Supplementary note: sequential substitutions in a nanobody against the putative anti-sigma-B factor antagonist from Legionella

The target is the putative anti-sigma-B factor antagonist (anti-anti-sigma-B factor) from Legionella, and the binder is a nanobody. Residues are numbered sequentially along each chain.

Target sequence: MTDFVFEPAERMTFATVDADRKRLSSFYRSAAQQGSITINLEKVQHCDSAGLALLIEAKRLARQFNRTCKITGMSRQLAALAEFCRVSNLLAND

Starting nanobody, the first baseline: DVQLQESGGGLVQAGGSLRLSCAASGSVSKLDGMGWWRQAPGKEREFVARISNTGRTNLADSVKGRFTISIDSAENTLALQMNRLKPEDTAVYYCFAFGYDDYWGQGTQVTVSS

Backbone model:
């Protein structure tokens, strides 16, 4: 049971994303060096380009801490936004 | 701000049990979870266990099956039940909390004698 799961707030937008960034940083600092990281988006109901940037940051932080990171629970609407913004490859699991 | 107060450490024989507690006060609604790290003499601080505010738990492989982490939300008190203790579990155990910021307790000594 070594998978560490981060769950962003229901809104990931310009108005709200700064709080999730702080939570994400604390989450990574408190996680063990073992195991994997999962960003579970099941609770996310609203996301704009700032929210996508946070997810890209989550992938970057995982690399910085030498951890694997996967994104789960991405809605069709969120995936379409990522494709429209041409960042789907940056959010890919691998 | 969050304040953490640890208790429950002590001396115990190998094979015995001990229960650590950590009471959280202050801005506890801003926490995403709490947990325990430990530091043995001459070693780096090591993750032991954590529990999120949604109930997800993580335990280090070295303590799985022996340690159980829980939280009493009515008391905002984190507990670590440590069973089948080994001399290798001897360390200072630190309560931590995470969320908008990181918080650490002062530590409580656990010593397991053979």
């Amino acid at each position: 049971m070594t998978d560490f799961v981060f769950e962003p707030a229901e809104r990931m937008t310009f108005a709200t994303v700064d709080a999730d960034r702080k939570r994400l940083s604390s989450f990574y600092r408190s996680a063990a060096q073992q195991g994997s990281i999962t960003i579970n988006l099941e609770k996310v109901q609203h996301c704009d380009s700032a929210g996508l940037a946070l997810l890209i940051e989550a992938k970057r932080l995982a690399r910085q801490f030498n951890r694997t990171c996967k994104i789960t629970g991405m809605s069709r609407q969120l995936a379409a936004l990522a494709e429209f913004c041409r960042v789907s490859n940056l959010l890919a699991n691998d | 701000d969050v304040q953490l107060q640890e208790s429950g450490g002590g001396l115990v024989q190998a094979g015995g049990s001990l229960r650590l507690s950590c009471a959280a006060s202050g801005s506890v609604s801003k926490l995403d979870g709490m947990g325990w790290w430990r530091q043995a003499p001459g070693k780096e601080r090591e993750f032991v266990a954590r529990i999120s505010n949604t109930g997800r738990t993580n335990l280090a492989d070295s303590v799985k099956g022996r340690f159980t982490i829980s939280i009493d939300s009515a008391e905002n008190t984190l507990a670590l039940q440590m069973n089948r203790l080994k001399p290798e579990d001897t360390a200072v155990y630190y309560c931590f909390a995470f969320g908008y910021d990181d918080y650490w307790g002062q530590g409580t000594q656990v010593t397991v004698s053979s």

Both the complexes and the binding outcomes described here were computed from models; none was measured.

The first mutant combined Gly99Asp and Tyr100Asp, neighbors in CDR3, and was predicted to destabilize the complex severely. In the baseline, the backbone of Gly99 hydrogen-bonded to target Ser26, while Tyr100 packed on target Ala19 and Arg23. The mutant gave no reliable placement, so its new contacts cannot be read. Aspartate could in principle attract Arg23, but it lacks the broad aromatic surface of tyrosine, which may have mattered more.

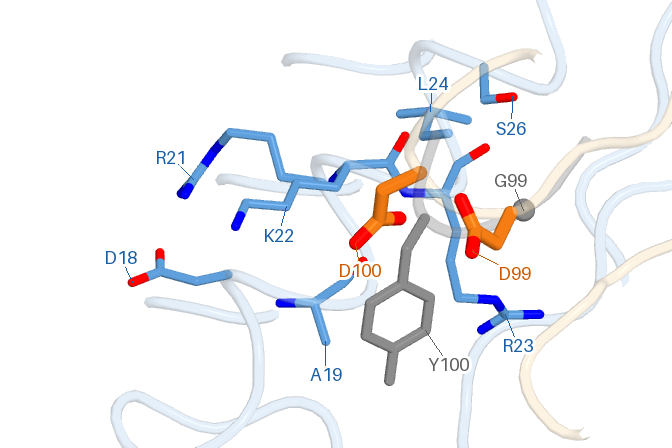
Close-up of Gly99Asp and Tyr100Asp laid onto the baseline pose, with the old side chains gray, the new ones orange and target residues, including Ala19, Arg23 and Ser26, blue. Only one of the repeated predictions is pictured each time, with dashes for its possible hydrogen bonds; a bond that most other predictions lack is treated as absent in the text.

The second mutant carried Asp32Ala in CDR1 and Asp102Glu in CDR3. Predicted binding was far weaker. Asp32 had formed a salt bridge with target Arg23, and Asp102 had paired with target Arg29 and hydrogen-bonded to target Ser26. Alanine cannot carry the charge that Arg23 had met, a likely contributor, although glutamate's extra length may also have hurt.

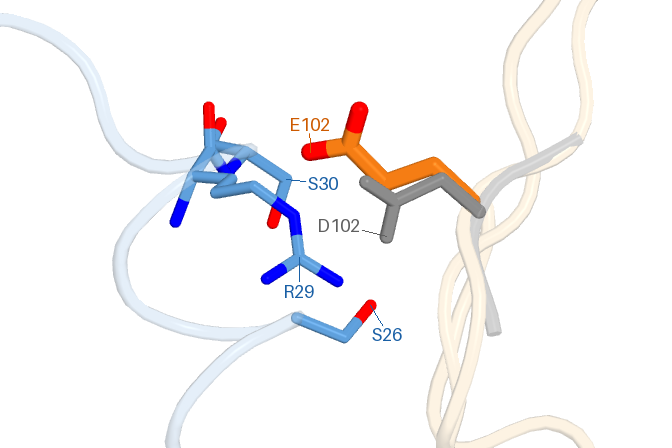
Close-up of Asp102Glu laid onto the baseline pose, with target Ser26, Arg29 and Ser30.

Arg50Lys and Leu59Pro, both in CDR2, came next, and this mutant ranked far lower than the baseline. Arg50 had packed on target Phe4, Phe27 and Ala31 and hydrogen-bonded to target Ser30. Leu59 had no steady target contact. Lysine keeps the positive charge but has fewer hydrogen-bonding groups, and proline may have disturbed the local backbone; the two effects cannot be separated.

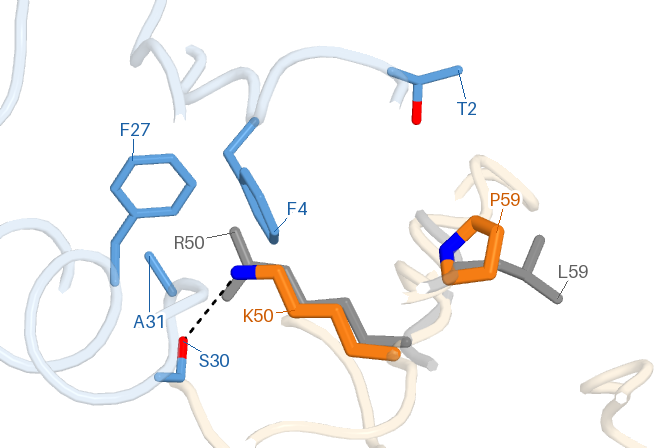
Close-up of Arg50Lys and Leu59Pro, with target Phe4, Phe27, Ser30 and Ala31 among the residues drawn.

In the fourth mutant, Asp32Ser was joined to Gly99Ser, and a large loss of affinity was expected. Serine is polar but uncharged, so it could not have kept the salt bridge from position 32 to target Arg23. At position 99 the baseline contact came from the backbone, and adding a side chain there may have been unwelcome.

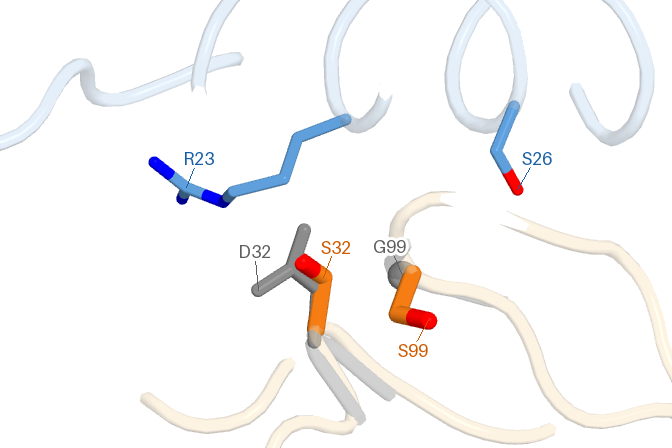
Close-up of Asp32Ser and Gly99Ser laid onto the baseline pose, with target Arg23 and Ser26.

Gly33Ala in CDR1 was then tested with Asp102Glu, and the complex was again predicted to be strongly destabilized. Gly33 made no steady target contact, so the contacts offer no direct explanation for its part. Glutamate preserves the charge of Asp102 but is longer, and may have fitted poorly beside target Ser26 and Arg29.

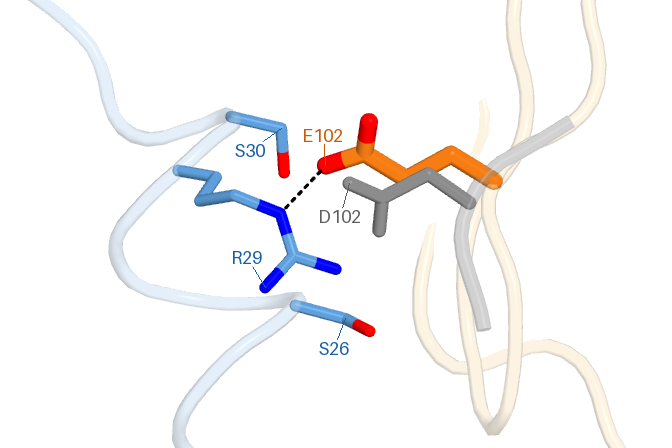
Close-up of Asp102Glu, with target Ser26, Arg29 and Ser30.

The mutant with Gly99Leu and Asp102Asn ranked lower than the baseline, though not drastically so. Leu99 kept the backbone hydrogen bond to target Ser26 and added packing on target Arg23, while Tyr100 gained packing on target Lys22. Asn102 still hydrogen-bonded to Ser26 but lost the salt bridge with target Arg29. Being uncharged, asparagine may have left that arginine poorly satisfied, a cost the added packing did not repay.

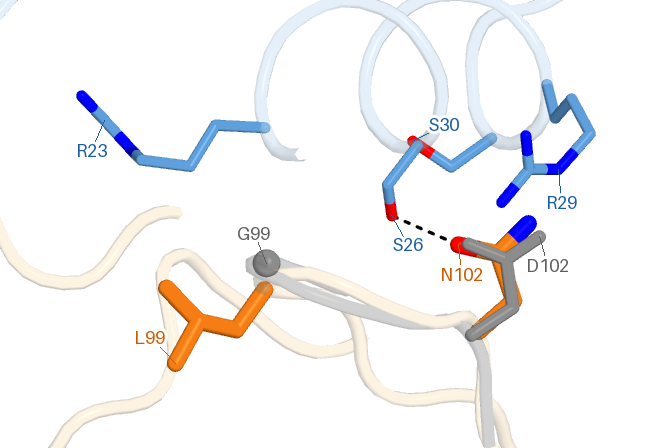
Close-up of Gly99Leu and Asp102Asn, with target Arg23, Ser26, Arg29 and Ser30.

For Thr54Ile in CDR2 with Phe98Gly in CDR3, predicted binding was much weaker. Thr54 had only slight contact with target Glu7 and Lys43, whereas Phe98 had packed on target Ser30. Glycine has no side chain with which to replace that packing, a plausible source of much of the loss, but the pairing leaves the isoleucine's share unknown.

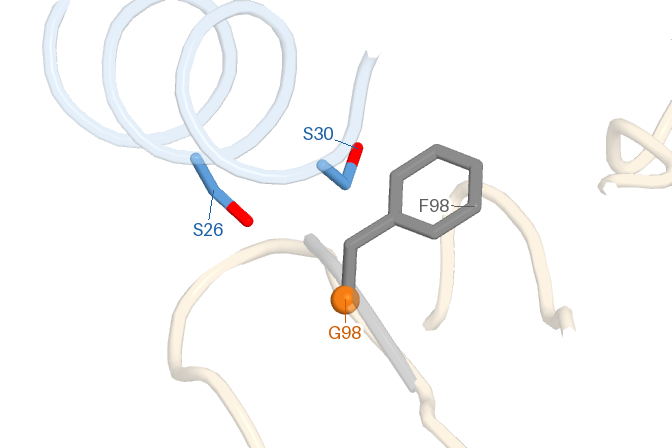
Close-up of Phe98Gly, with target Ser26 and Ser30.

Thr54Ile appeared again in the eighth mutant, now beside Asp102Ala, and affinity was expected to fall. Ile54 touched only target Glu7, and lightly. Ala102 kept no more than faint contact with target Ser26 and Arg29, losing both the hydrogen bond and the salt bridge. Framework residue Trp37 gained packing on target Ala31 and Ala32, but alanine's small, uncharged side chain probably left too little at position 102.

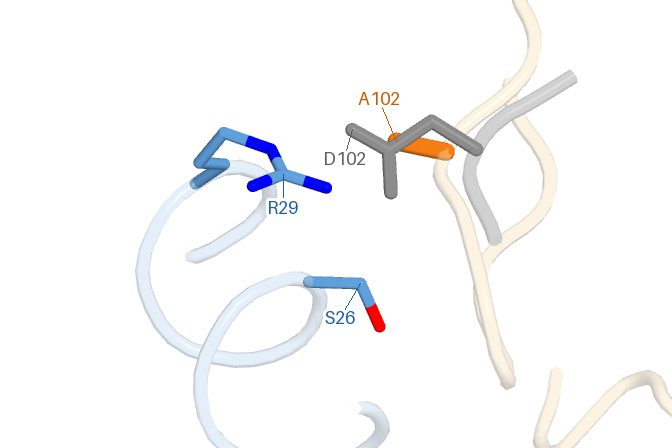
Close-up of Asp102Ala, with target Ser26 and Arg29.

Gly99Pro and Asp101Lys, both in CDR3, made up the next mutant, which was predicted to bind far more weakly. Gly99 had supplied its backbone hydrogen bond to target Ser26, and Asp101 had lain only lightly against the same residue. Proline has no backbone NH and is rigid, while lysine reverses the charge at 101 near target Arg29. Either could have contributed.

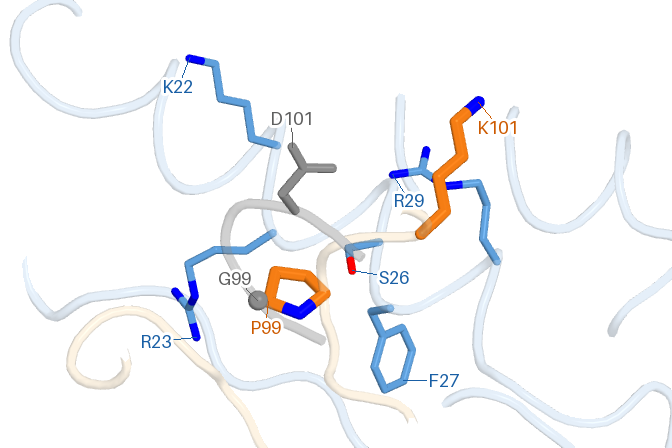
Close-up of Gly99Pro and Asp101Lys laid onto the baseline pose, with target Lys22, Arg23, Ser26, Phe27 and Arg29.

With Lys30Gly in CDR1 and Gly99Leu in CDR3, the mutant ranked far below the baseline. Lys30 had no steady contact with the target, and Gly99Leu had kept its backbone hydrogen bond when paired with Asp102Asn. The contacts therefore do not explain the size of this loss.

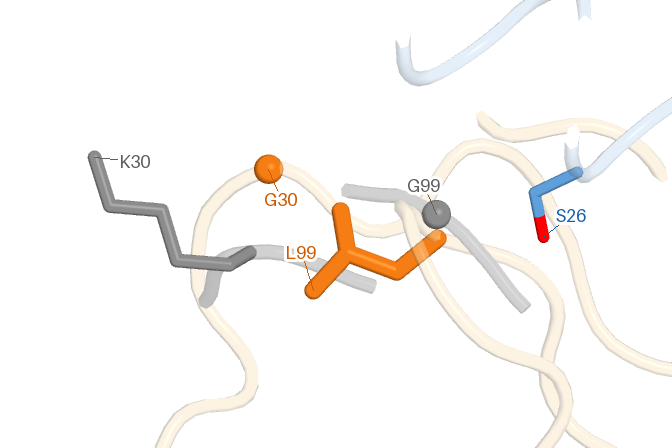
Close-up of Lys30Gly and Gly99Leu, with target Ser26.

The eleventh mutant, Asp32Asn with Phe98Arg, was expected to have greatly reduced affinity. Asparagine is close to aspartate in size but lacks the charge that had paired with target Arg23. Arginine at 98 replaces an aromatic ring with a positive charge on a target surface that already contains Arg23 and Arg29, so repulsion is a reasonable suspicion.

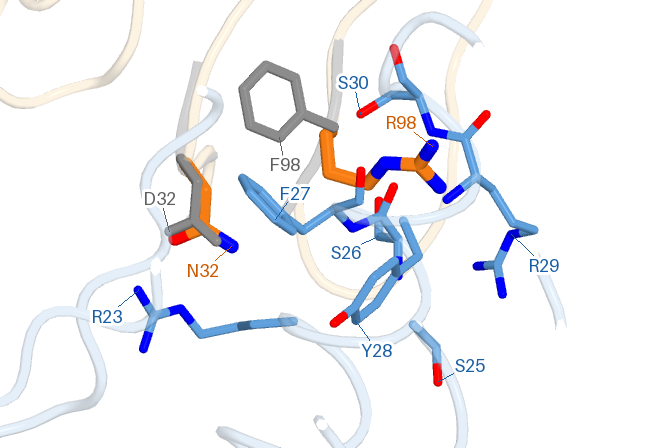
Close-up of Asp32Asn and Phe98Arg laid onto the baseline pose, with target Arg23, Ser26, Phe27, Arg29 and Ser30 among the residues drawn.

Thr54Ser was next combined with Asp102Leu. This mutant was predicted to stabilize the complex and became the new baseline, so Ser54 and Leu102 were carried forward. Ser54 showed no steady target contact at this stage. Leu102 gave up the hydrogen bond to target Ser26 and the salt bridge with target Arg29, but packed on Arg29, while neighboring Asp101 formed its own salt bridge with that arginine. Leucine's larger nonpolar side chain may explain why it fared better than alanine, though the serine's share is unresolved.

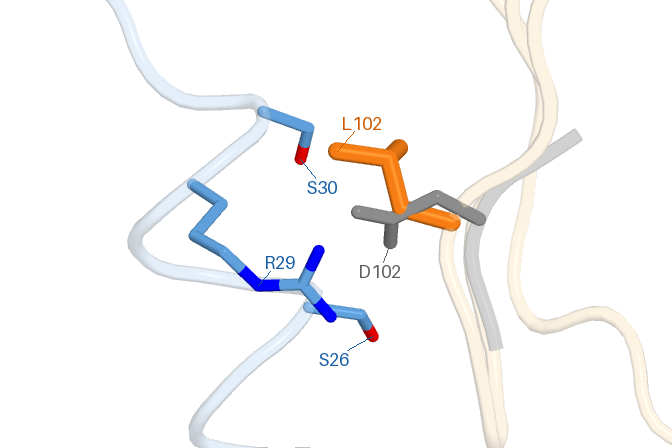
Close-up of Asp102Leu, with target Ser26, Arg29 and Ser30.

On this baseline, Gly99Asp was paired with Tyr100Lys, and predicted binding was far weaker. Tyr100 had still been packing on target Ala19 and Arg23. Lysine removes the aromatic ring and places a positive charge near Arg23, which probably repels it.

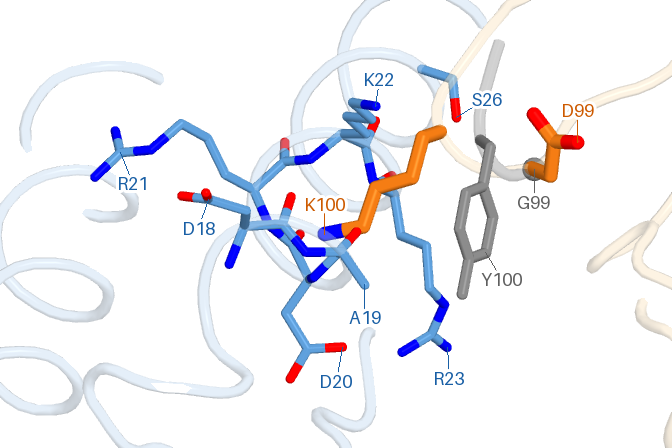
Close-up of Gly99Asp and Tyr100Lys laid onto the baseline pose, with target Ala19, Lys22, Arg23 and Ser26 among the residues drawn.

Asp32Ala returned alongside Leu102Gln, and the mutant was predicted to be severely destabilized. The first substitution removed the charge that had met target Arg23; the second exchanged a nonpolar side chain packed on target Arg29 for a polar one. Loss of the Asp32 charge is the simpler inference, but the glutamine may have added to it.

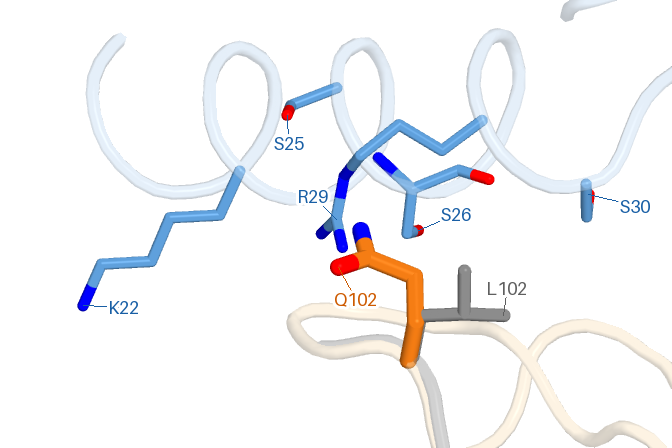
Close-up of Leu102Gln laid onto the baseline pose, with target Lys22, Ser26, Arg29 and Ser30 among the residues drawn.

Arg56Tyr in CDR2 and Phe98Tyr in CDR3 were introduced together. Predicted binding was stronger, and both tyrosines were retained in a new baseline. Arg56 had packed only on target Val5; Tyr56 packed on Val5 and Glu7 and hydrogen-bonded to target Asn40. Tyr98 kept the packing of phenylalanine on target Phe27 and Ser30 and extended it to Ser26. An aromatic ring with a polar hydroxyl seems suited to both mixed surfaces, though the individual contributions were not isolated.

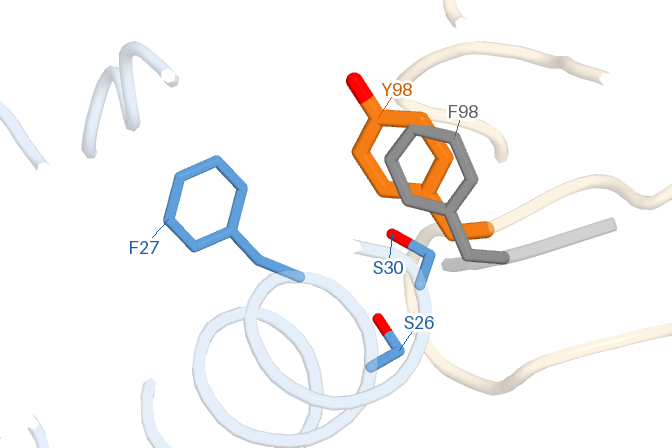
Close-up of Phe98Tyr, with target Ser26, Phe27 and Ser30.

Asn58Ile in CDR2 plus Tyr100Glu in CDR3 gave a mutant that ranked lower. Ile58 still packed on target Thr2, Asp3 and Phe4 but lost the side-chain hydrogen bonds to the backbone of Thr2 and Asp3. Glu100 packed on target Ala19 and Lys22 and gained a backbone hydrogen bond to Ser26, yet no longer packed on Arg23. Elsewhere, Tyr98 lost its packing on Ser26 and Ser30, and Asp101 lost its salt bridge with Arg29. Isoleucine's inability to hydrogen-bond through its side chain probably contributed.

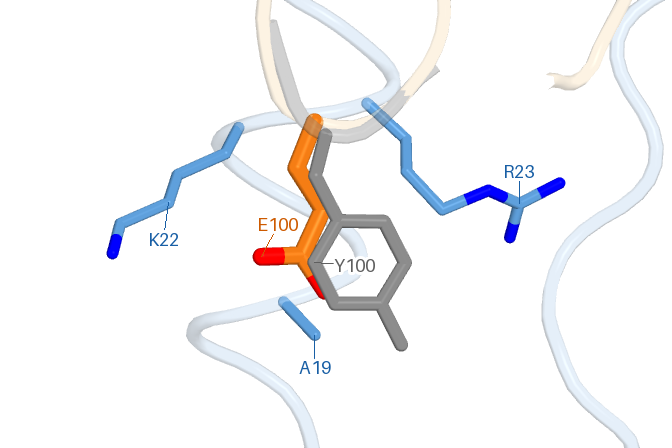
Close-up of Tyr100Glu, with target Ala19, Lys22 and Arg23.

Asp32Arg and Ser54Ala were then tried, and a very large drop in affinity was expected. Arginine reverses the charge at 32 and would face target Arg23 with a like charge, probably the heavier penalty. Ser54, which in this baseline hydrogen-bonded to target Glu7, was replaced by a side chain that cannot do so.

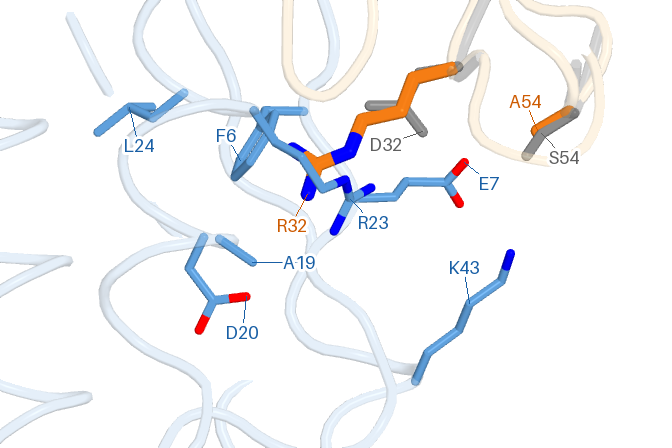
Close-up of Asp32Arg and Ser54Ala laid onto the baseline pose, with target Glu7, Arg23 and Lys43 among the residues drawn.

The last mutant joined Tyr56Ser to Thr57Tyr in CDR2 and was predicted to bind less well. Ser56 lost the packing on target Val5 and Glu7 and the hydrogen bond to target Asn40, and Tyr57 found no steady contact of its own. Serine is probably too small to replace the tyrosine, and an aromatic ring one position along did not compensate.

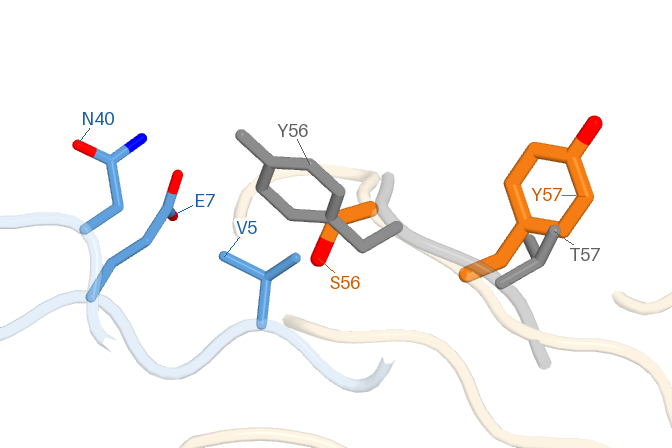
Close-up of Tyr56Ser and Thr57Tyr, with target Val5, Glu7 and Asn40.

The best design was therefore the mutant carrying Thr54Ser, Arg56Tyr, Phe98Tyr and Asp102Leu. It ranked far above the starting nanobody, with moderate confidence in its modeled interface.

Final nanobody: DVQLQESGGGLVQAGGSLRLSCAASGSVSKLDGMGWWRQAPGKEREFVARISNSGYTNLADSVKGRFTISIDSAENTLALQMNRLKPEDTAVYYCFAYGYDLYWGQGTQVTVSS

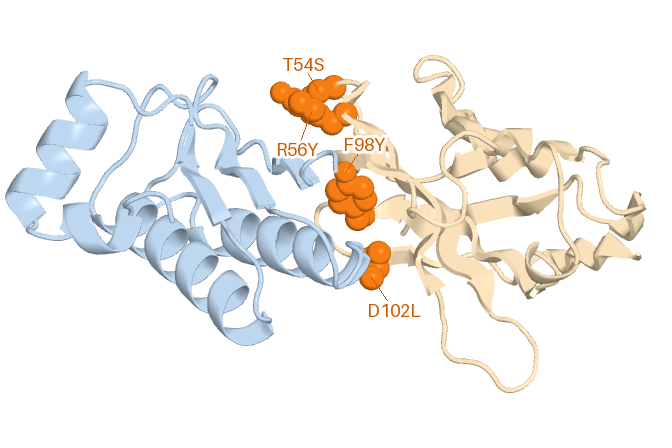
The whole final complex, with the target pale blue, the binder pale orange and the side chains that differ from the start shown as orange spheres.

Taken together, the predictions favor a binder that answers this target's arginines with acidic and nonpolar side chains and covers its mixed surface with tyrosines. Position 32 appears to need aspartate for target Arg23: alanine, serine, asparagine and arginine all accompanied large losses, though always beside a second substitution. Near target Arg29, leucine at 102 with aspartate at 101 was favored; alanine, asparagine, glutamate and glutamine at 102 all appeared in weaker mutants. Glycine is the safest choice at 99, where every replacement tried coincided with a loss, and tyrosine at 100, where aspartate, lysine and glutamate did no better. An aromatic residue suits 98, with tyrosine in the best design and glycine and arginine in poor ones. In CDR2, tyrosine at 56 reaches target Val5, Glu7 and Asn40, serine at 54 can hydrogen-bond to Glu7, and arginine at 50 and asparagine at 58 are best kept. The main things to avoid are added positive charge facing Arg23 or Arg29, small side chains where packing is needed, and proline at 59 or 99. Because substitutions were always made in pairs, these preferences remain provisional at the level of single residues.